# A nanobody against the helix and strands of a single-stranded DNA-binding protein

The surface this nanobody covers is a short helix, the loop after it and some neighbouring strands, where hydrophobic side chains mix with acidic ones. It belongs to the single-stranded DNA-binding protein from Mucilaginibacter. Nothing here has been made or measured; all structures and binding effects are computed.

Target sequence: MLNRNTVNKVILMGYISNAPRWHKVESQLFLCFTLVTTERIKTVGEQQVHEEQHKVSVPANLADADVLVKGTTLYLQGRLQTKMVLDENKVRHYRSEIVALGIEPIEIKTPVLAQTAIH

Starting nanobody: QVQLVESGGGLVQAGGSLRLSCAASGSISNINSTGWYRQAPGKQRELVATIYSLGSIYYADSVKGRFTISRDNAKNTVYLQMNSLKPEDTAVYYCRHTALVGDEPYDYWGQGTQVTVSS

Numbering runs sequentially along each chain, without an antibody scheme. Of the three binding loops, CDR1 meets the backbone of target Ile103, CDR2 gathers around target Glu104, and CDR3 covers the target helix at Asn61 and Leu62. Each new design alters the working design, meaning the best so far.

## The CDR2 aromatics and CDR3

Q: Are Y52A and Y58W likely to harm binding?

A: Yes, the predicted harm is large. In CDR2, Tyr52 rests against target Glu104 and Pro105, and Tyr58 against target Val67. Alanine removes one ring while tryptophan enlarges the other, and no reliable bound arrangement emerges. Either change could be responsible, and neither is kept.

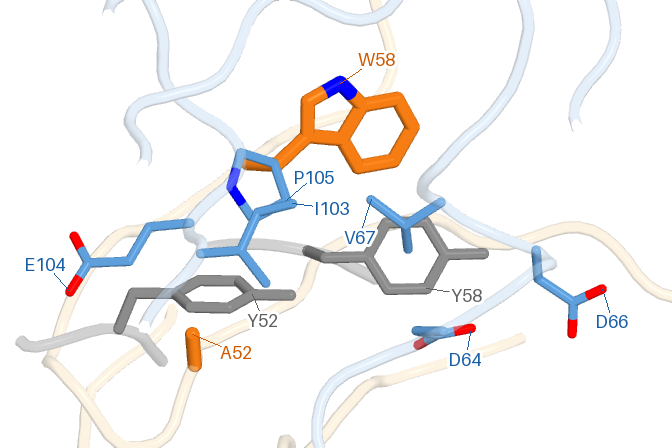
Y52A and Y58W near target Asp64, Val67, Glu104 and Pro105, with old side chains gray, new ones orange and target residues blue. Only one of the repeated predictions is pictured each time, with dashes for its possible hydrogen bonds; some don't hold up in repeat predictions, and the text doesn't count them.

Q: Y58H with R96F: good idea or bad idea for binding?

A: Bad idea; predicted binding drops. CDR3's Arg96 forms a salt bridge with target Asp64 and hydrogen-bonds to the backbone of target Asn61. Phenylalanine can do neither, though the smaller, more polar histidine beside target Val67 may also matter. The variant's placement is uncertain, and the starting design stays.

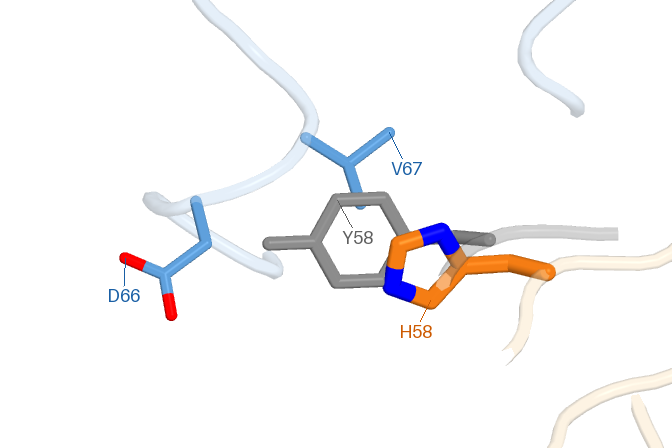
Y58H beside target Asp66 and Val67.

Q: Do Y52H and L100P undermine what the working design already does well?

A: Yes, they badly undermine predicted binding. Histidine shrinks the ring lying against target Glu104 and Pro105. Proline replaces the CDR3 leucine that touches target Leu101, and may also constrain the loop. With no trustworthy complex, the effects cannot be separated, and both changes are dropped.

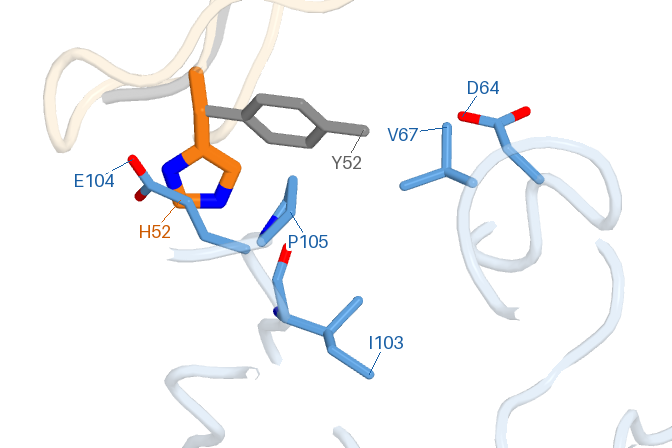
Y52H laid onto the earlier design's pose, near target Asp64, Glu104 and Pro105.

Q: What's the binding outcome of Y52F with P105L?

A: A large predicted reduction. Phenylalanine keeps the ring facing target Glu104 and Pro105 and loses only the hydroxyl. Leucine, meanwhile, may loosen CDR3 where the binder's own Pro105 meets target Leu62. The new contacts are unresolved, so we cannot blame the hydroxyl alone. The starting design stands.

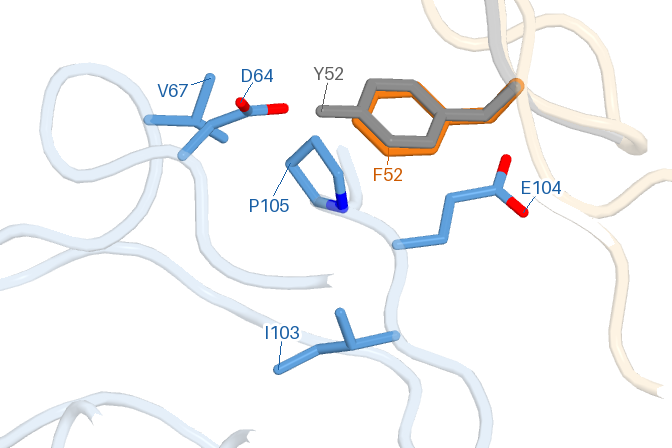
Y52F superimposed on the earlier design's pose, with target Asp64, Glu104 and Pro105.

## Around the target helix

Q: Does the T98S variant gain or lose affinity for the target?

A: It gains predicted affinity. CDR3's Thr98 only grazes target Asn61 and Leu62, whereas serine hydrogen-bonds to the Asn61 backbone. Shedding the methyl group plausibly lets the hydroxyl find a better angle. The backbone of binder Ala99 also bonds to Asn61, although binder Pro105 loses touch with Leu62. T98S enters the working design.

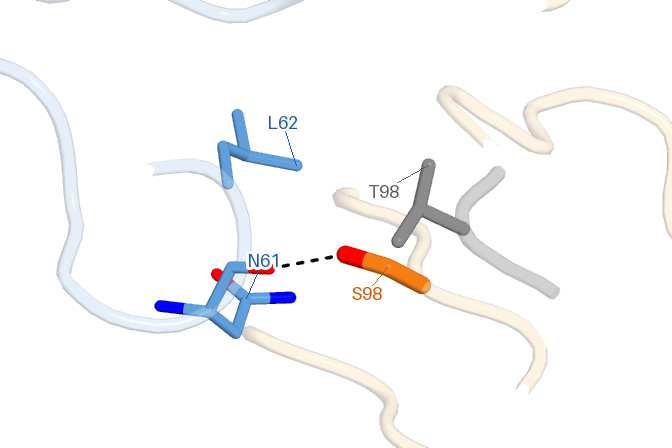
T98S beside target Asn61 and Leu62.

Q: Are L54D and A99L likely to be harmful to binding?

A: Yes, they are predicted to be very harmful. CDR2's Leu54 lies against target Tyr75 and Glu104, with a backbone hydrogen bond to the latter, so aspartate may bring like charges together. In CDR3, leucine adds bulk where Ala99 bonds to target Asn61. Either could explain why no dependable complex appears, and both are discarded.

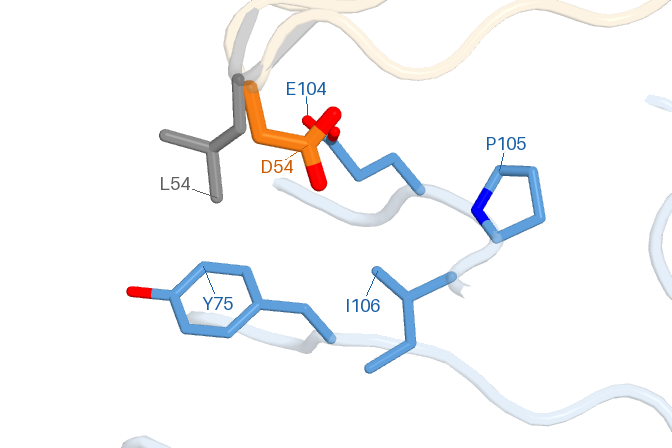
L54D laid onto the earlier design's pose, near target Tyr75 and Glu104.

Q: I57T plus D107R: good idea or bad idea?

A: Good idea; predicted affinity rises. CDR3's Asp107 simply leans on target Asn61. Arginine keeps that contact, hydrogen-bonds to the backbones of target Asn61 and Ala63, and forms a salt bridge with target Asp64. A long, positive side chain seems well suited to this acidic end of the helix.

Nearby, binder Arg96 pairs with Asp64, as it does in the starting design, while binder Pro105 regains target Leu62 and bonds through its backbone to Asn61. Binder Arg96 and Ala99 lose their hydrogen bonds to Asn61. CDR2 position 57 has no lasting contact before or after, but its contribution is not tested separately. Both changes carry forward.

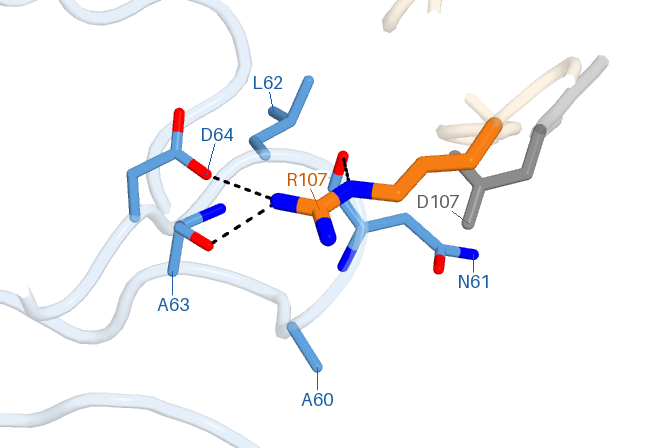
D107R with target Asn61, Ala63 and Asp64.

## CDR1 and the edges of the interface

Q: Does N32W undermine what the working design does well?

A: Yes, predicted binding suffers severely. CDR1's Asn32 touches target Leu62 and hydrogen-bonds to the backbone of target Ile103. With tryptophan, the nanobody finds no convincing position, perhaps because a broad, rigid ring fits poorly against this strand. Asparagine stays.

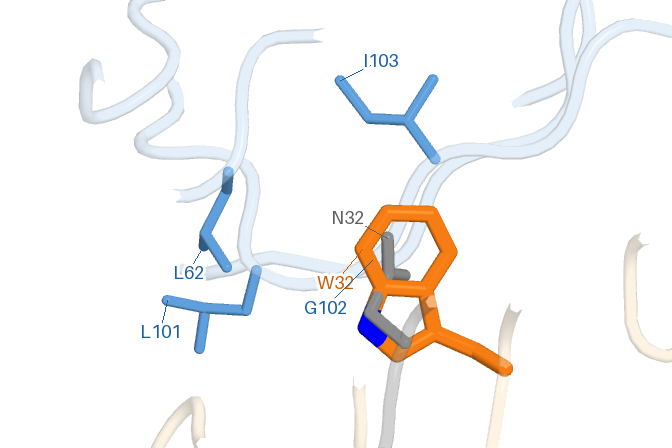
N32W near target Leu62, Leu101, Gly102 and Ile103.

Q: What's the binding outcome of N32R with Y106E?

A: A steep reduction in predicted binding. Arginine replaces the asparagine bonded to target Ile103, while glutamate replaces a CDR3 tyrosine that only brushes target Asn61. The resulting complex is too uncertain for its contacts to explain the loss, and the pair is set aside.

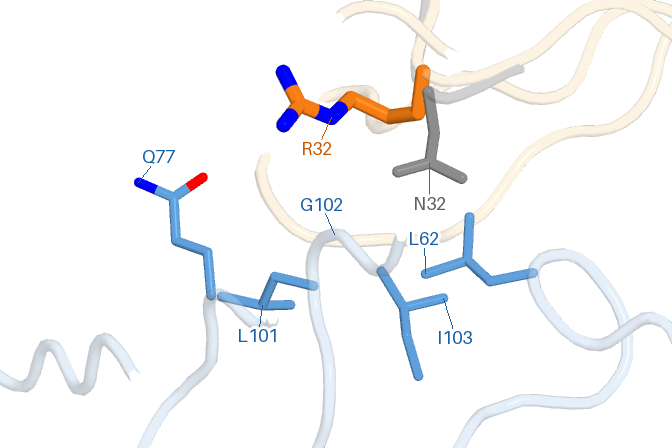
N32R placed on the earlier design's pose, near target Leu62, Gln77, Leu101 and Ile103.

Q: Tell me, does V101I gain or lose affinity?

A: Neither; predicted affinity is about the same. This CDR3 position makes no sustained contact as valine or as the slightly larger isoleucine. Binder Asp103 picks up a contact with target Leu101 without evident benefit, so the working design keeps valine.

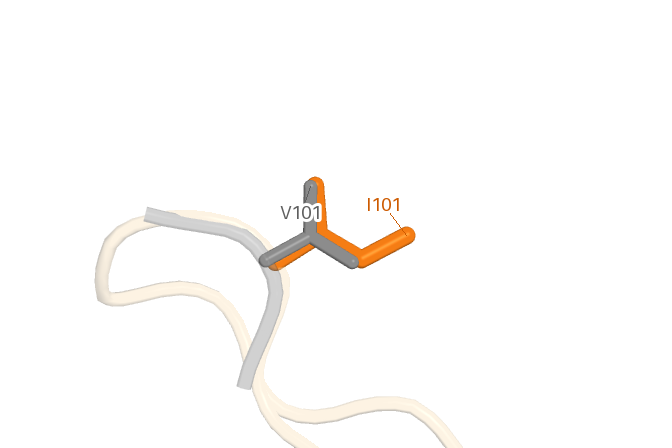
V101I, with no target residue close enough to be drawn.

Q: Is S53D together with V101I likely to harm binding?

A: No, the pair is predicted to be neutral. CDR2 position 53 only skims target Glu104 as either serine or aspartate, which may be why the added negative charge is tolerated. Binder Ile101 again has no steady partner. Neither change is adopted here.

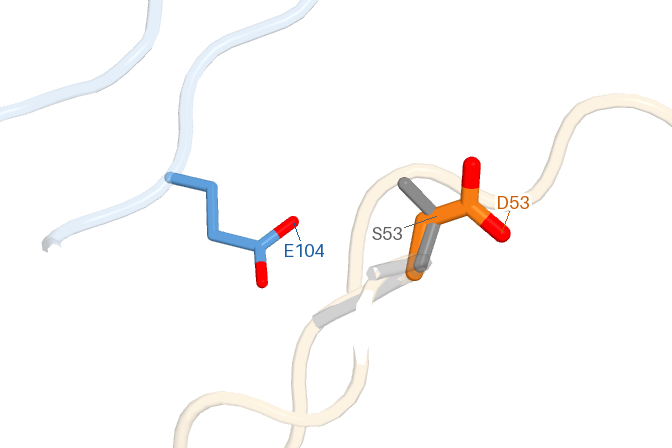
S53D beside target Glu104.

Q: How about N32R with S53D: good idea or bad idea?

A: Good idea; modelled affinity rises. Binder Arg32 keeps the contact with target Leu62 and hydrogen-bonds to the backbone of target Leu101 instead of Ile103. Being flexible, it can plausibly lie along the leucine while its tip reaches the strand. Binder Asp53 still only skims target Glu104, and binder Asp103 now touches target Leu101.

Both changes join the working design. Since N32R fares badly alongside Y106E, and S53D is neutral alongside V101I, the gain appears to depend on the combination.

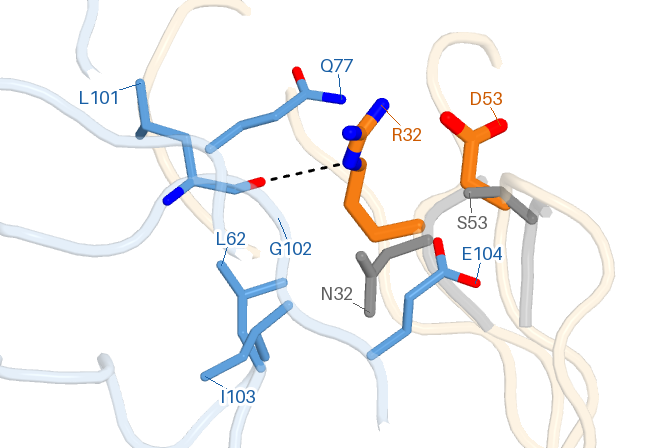
N32R and S53D with target Leu62, Leu101, Ile103 and Glu104.

## Across the strand and helix contacts

Q: Do S56G and L100A undermine the working design?

A: Yes, they sharply weaken predicted binding. CDR2's Ser56 hydrogen-bonds to target Glu104 and the backbone of target Pro105, while CDR3's Leu100 nestles against target Leu62 and Leu101. The changes remove a hydroxyl and most of a hydrophobic side chain, and either loss could account for the ill-defined complex. Neither is kept.

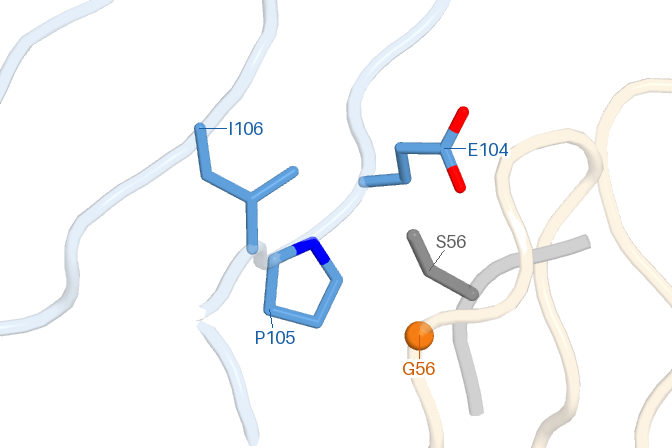
S56G beside target Glu104, Pro105 and Ile106.

Q: What happens to binding with P105N and Y106D?

A: A large reduction is predicted. Binder Pro105 sits against target Pro59, Asn61 and Leu62, with a backbone bond to Asn61, which binder Tyr106 hardly reaches. Small polar replacements may cost CDR3 both its shape and its hydrophobic fit, though no clear binding mode is available to confirm that. The working design stays.

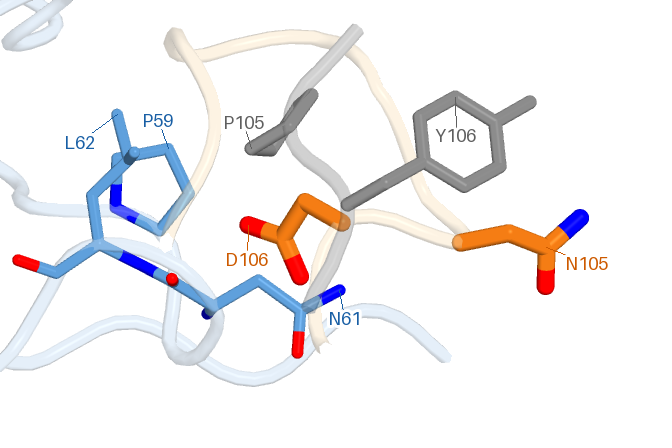
P105N and Y106D laid onto the earlier design's pose, near target Pro59, Asn61 and Leu62.

Q: Does the variant with Y52R and R107K gain or lose affinity?

A: It loses a great deal of predicted affinity. Binder Tyr52 by now hydrogen-bonds to target Asp64 as well as touching target Glu104 and Pro105. Arginine offers a complementary charge but gives up the ring. Lysine at 107 keeps the charge but lacks the branched tip with which arginine can span target Asn61, Ala63 and Asp64. The variant cannot be placed reliably, and both changes are dropped.

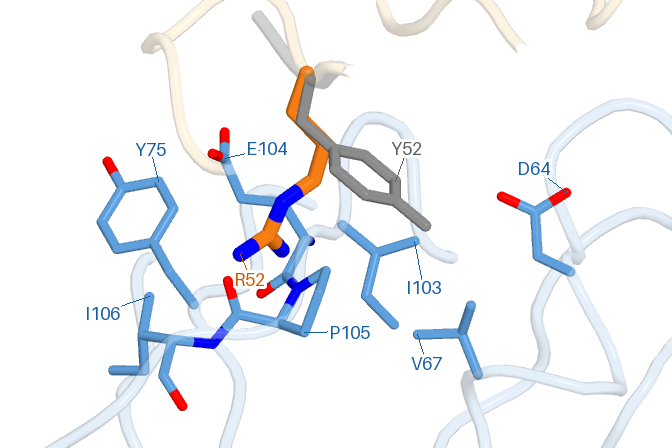
Y52R superimposed on the earlier design's pose, near target Asp64, Glu104 and Pro105.

Q: Are T34S and Y106E likely to harm binding?

A: No, they are predicted to help. CDR1 position 34 has no lasting contact either way, and CDR3 position 106 still just brushes target Asn61, so direct contacts do not explain the gain. Elsewhere, framework Leu47 meets target Asp66, and the backbone of binder Asp53 bonds to target Glu104. Binder Tyr52, Asp103 and Pro105 stop packing against target Glu104, Leu101 and Asn61, respectively.

Both changes carry forward. Binder Arg32 and Glu106, so unfavorable together earlier, now coexist in the presence of Asp53 and Ser34.

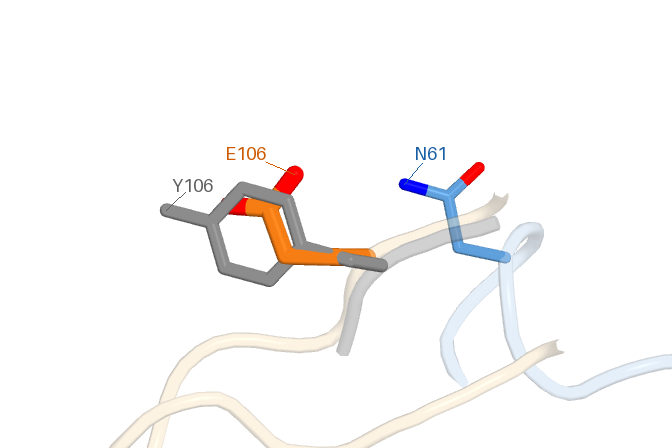
Y106E beside target Asn61.

Q: G55K with S98L: good idea or bad idea for binding?

A: Bad idea; predicted binding falls steeply. CDR3's Ser98 hydrogen-bonds to the backbone of target Asn61 and touches target Leu62. Leucine has no hydroxyl and may crowd a spot where serine already outperforms threonine. Lysine could also strain CDR2, where Gly55 lightly touches target Glu104. No credible complex emerges, and neither change is kept.

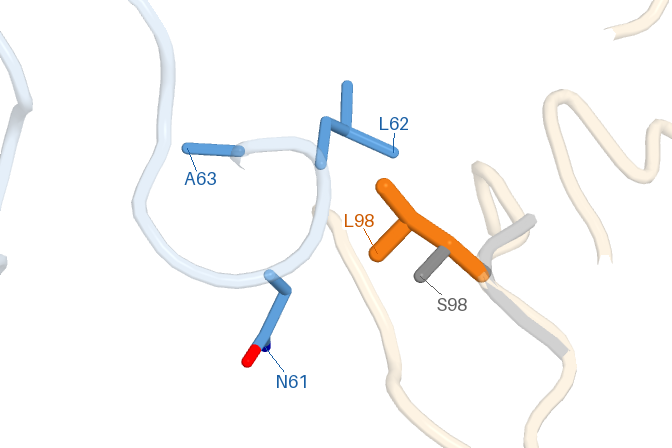
S98L placed on the earlier design's pose, beside target Asn61, Leu62 and Ala63.

## The whole interface

The best design carries N32R, T34S, S53D, I57T, T98S, Y106E and D107R. It is predicted to bind far better than the start, and its interface is modelled with confidence.

Final sequence: QVQLVESGGGLVQAGGSLRLSCAASGSISNIRSSGWYRQAPGKQRELVATIYDLGSTYYADSVKGRFTISRDNAKNTVYLQMNSLKPEDTAVYYCRHSALVGDEPERYWGQGTQVTVSS

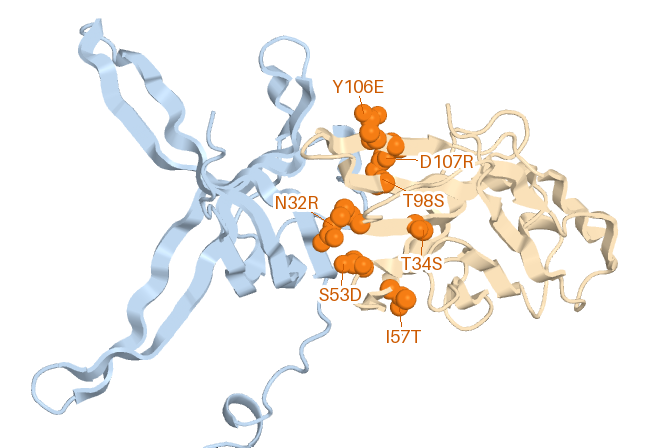
The final complex, with the target pale blue, the binder pale orange and side chains that differ from the start as orange spheres.

At the target's helix and adjoining loop, the predictions favor a small hydrogen-bonding serine at binder position 98 and arginines at 96 and 107 facing target Asp64. Binder Leu100 and Pro105 supply hydrophobic cover for target Leu62. At binder position 32, they favor a polar side chain able to reach the strand's backbone, with arginine doing well in the company of Asp53.

Around target Glu104 and Pro105, the favored CDR2 keeps aromatic Tyr52, hydrophobic Leu54 and the hydroxyl of Ser56, while its Tyr58 covers target Val67. Every design replacing Tyr52 fares far worse, though the evidence for all these CDR2 residues comes from paired changes.

The predictions argue against tryptophan at binder position 32 and, less directly, against bulk at 98, an acid at 54, or trimming the side chains at 56 and 100. They also favor judging changes in context, since the same substitution can belong to a large loss in one design and a gain in another.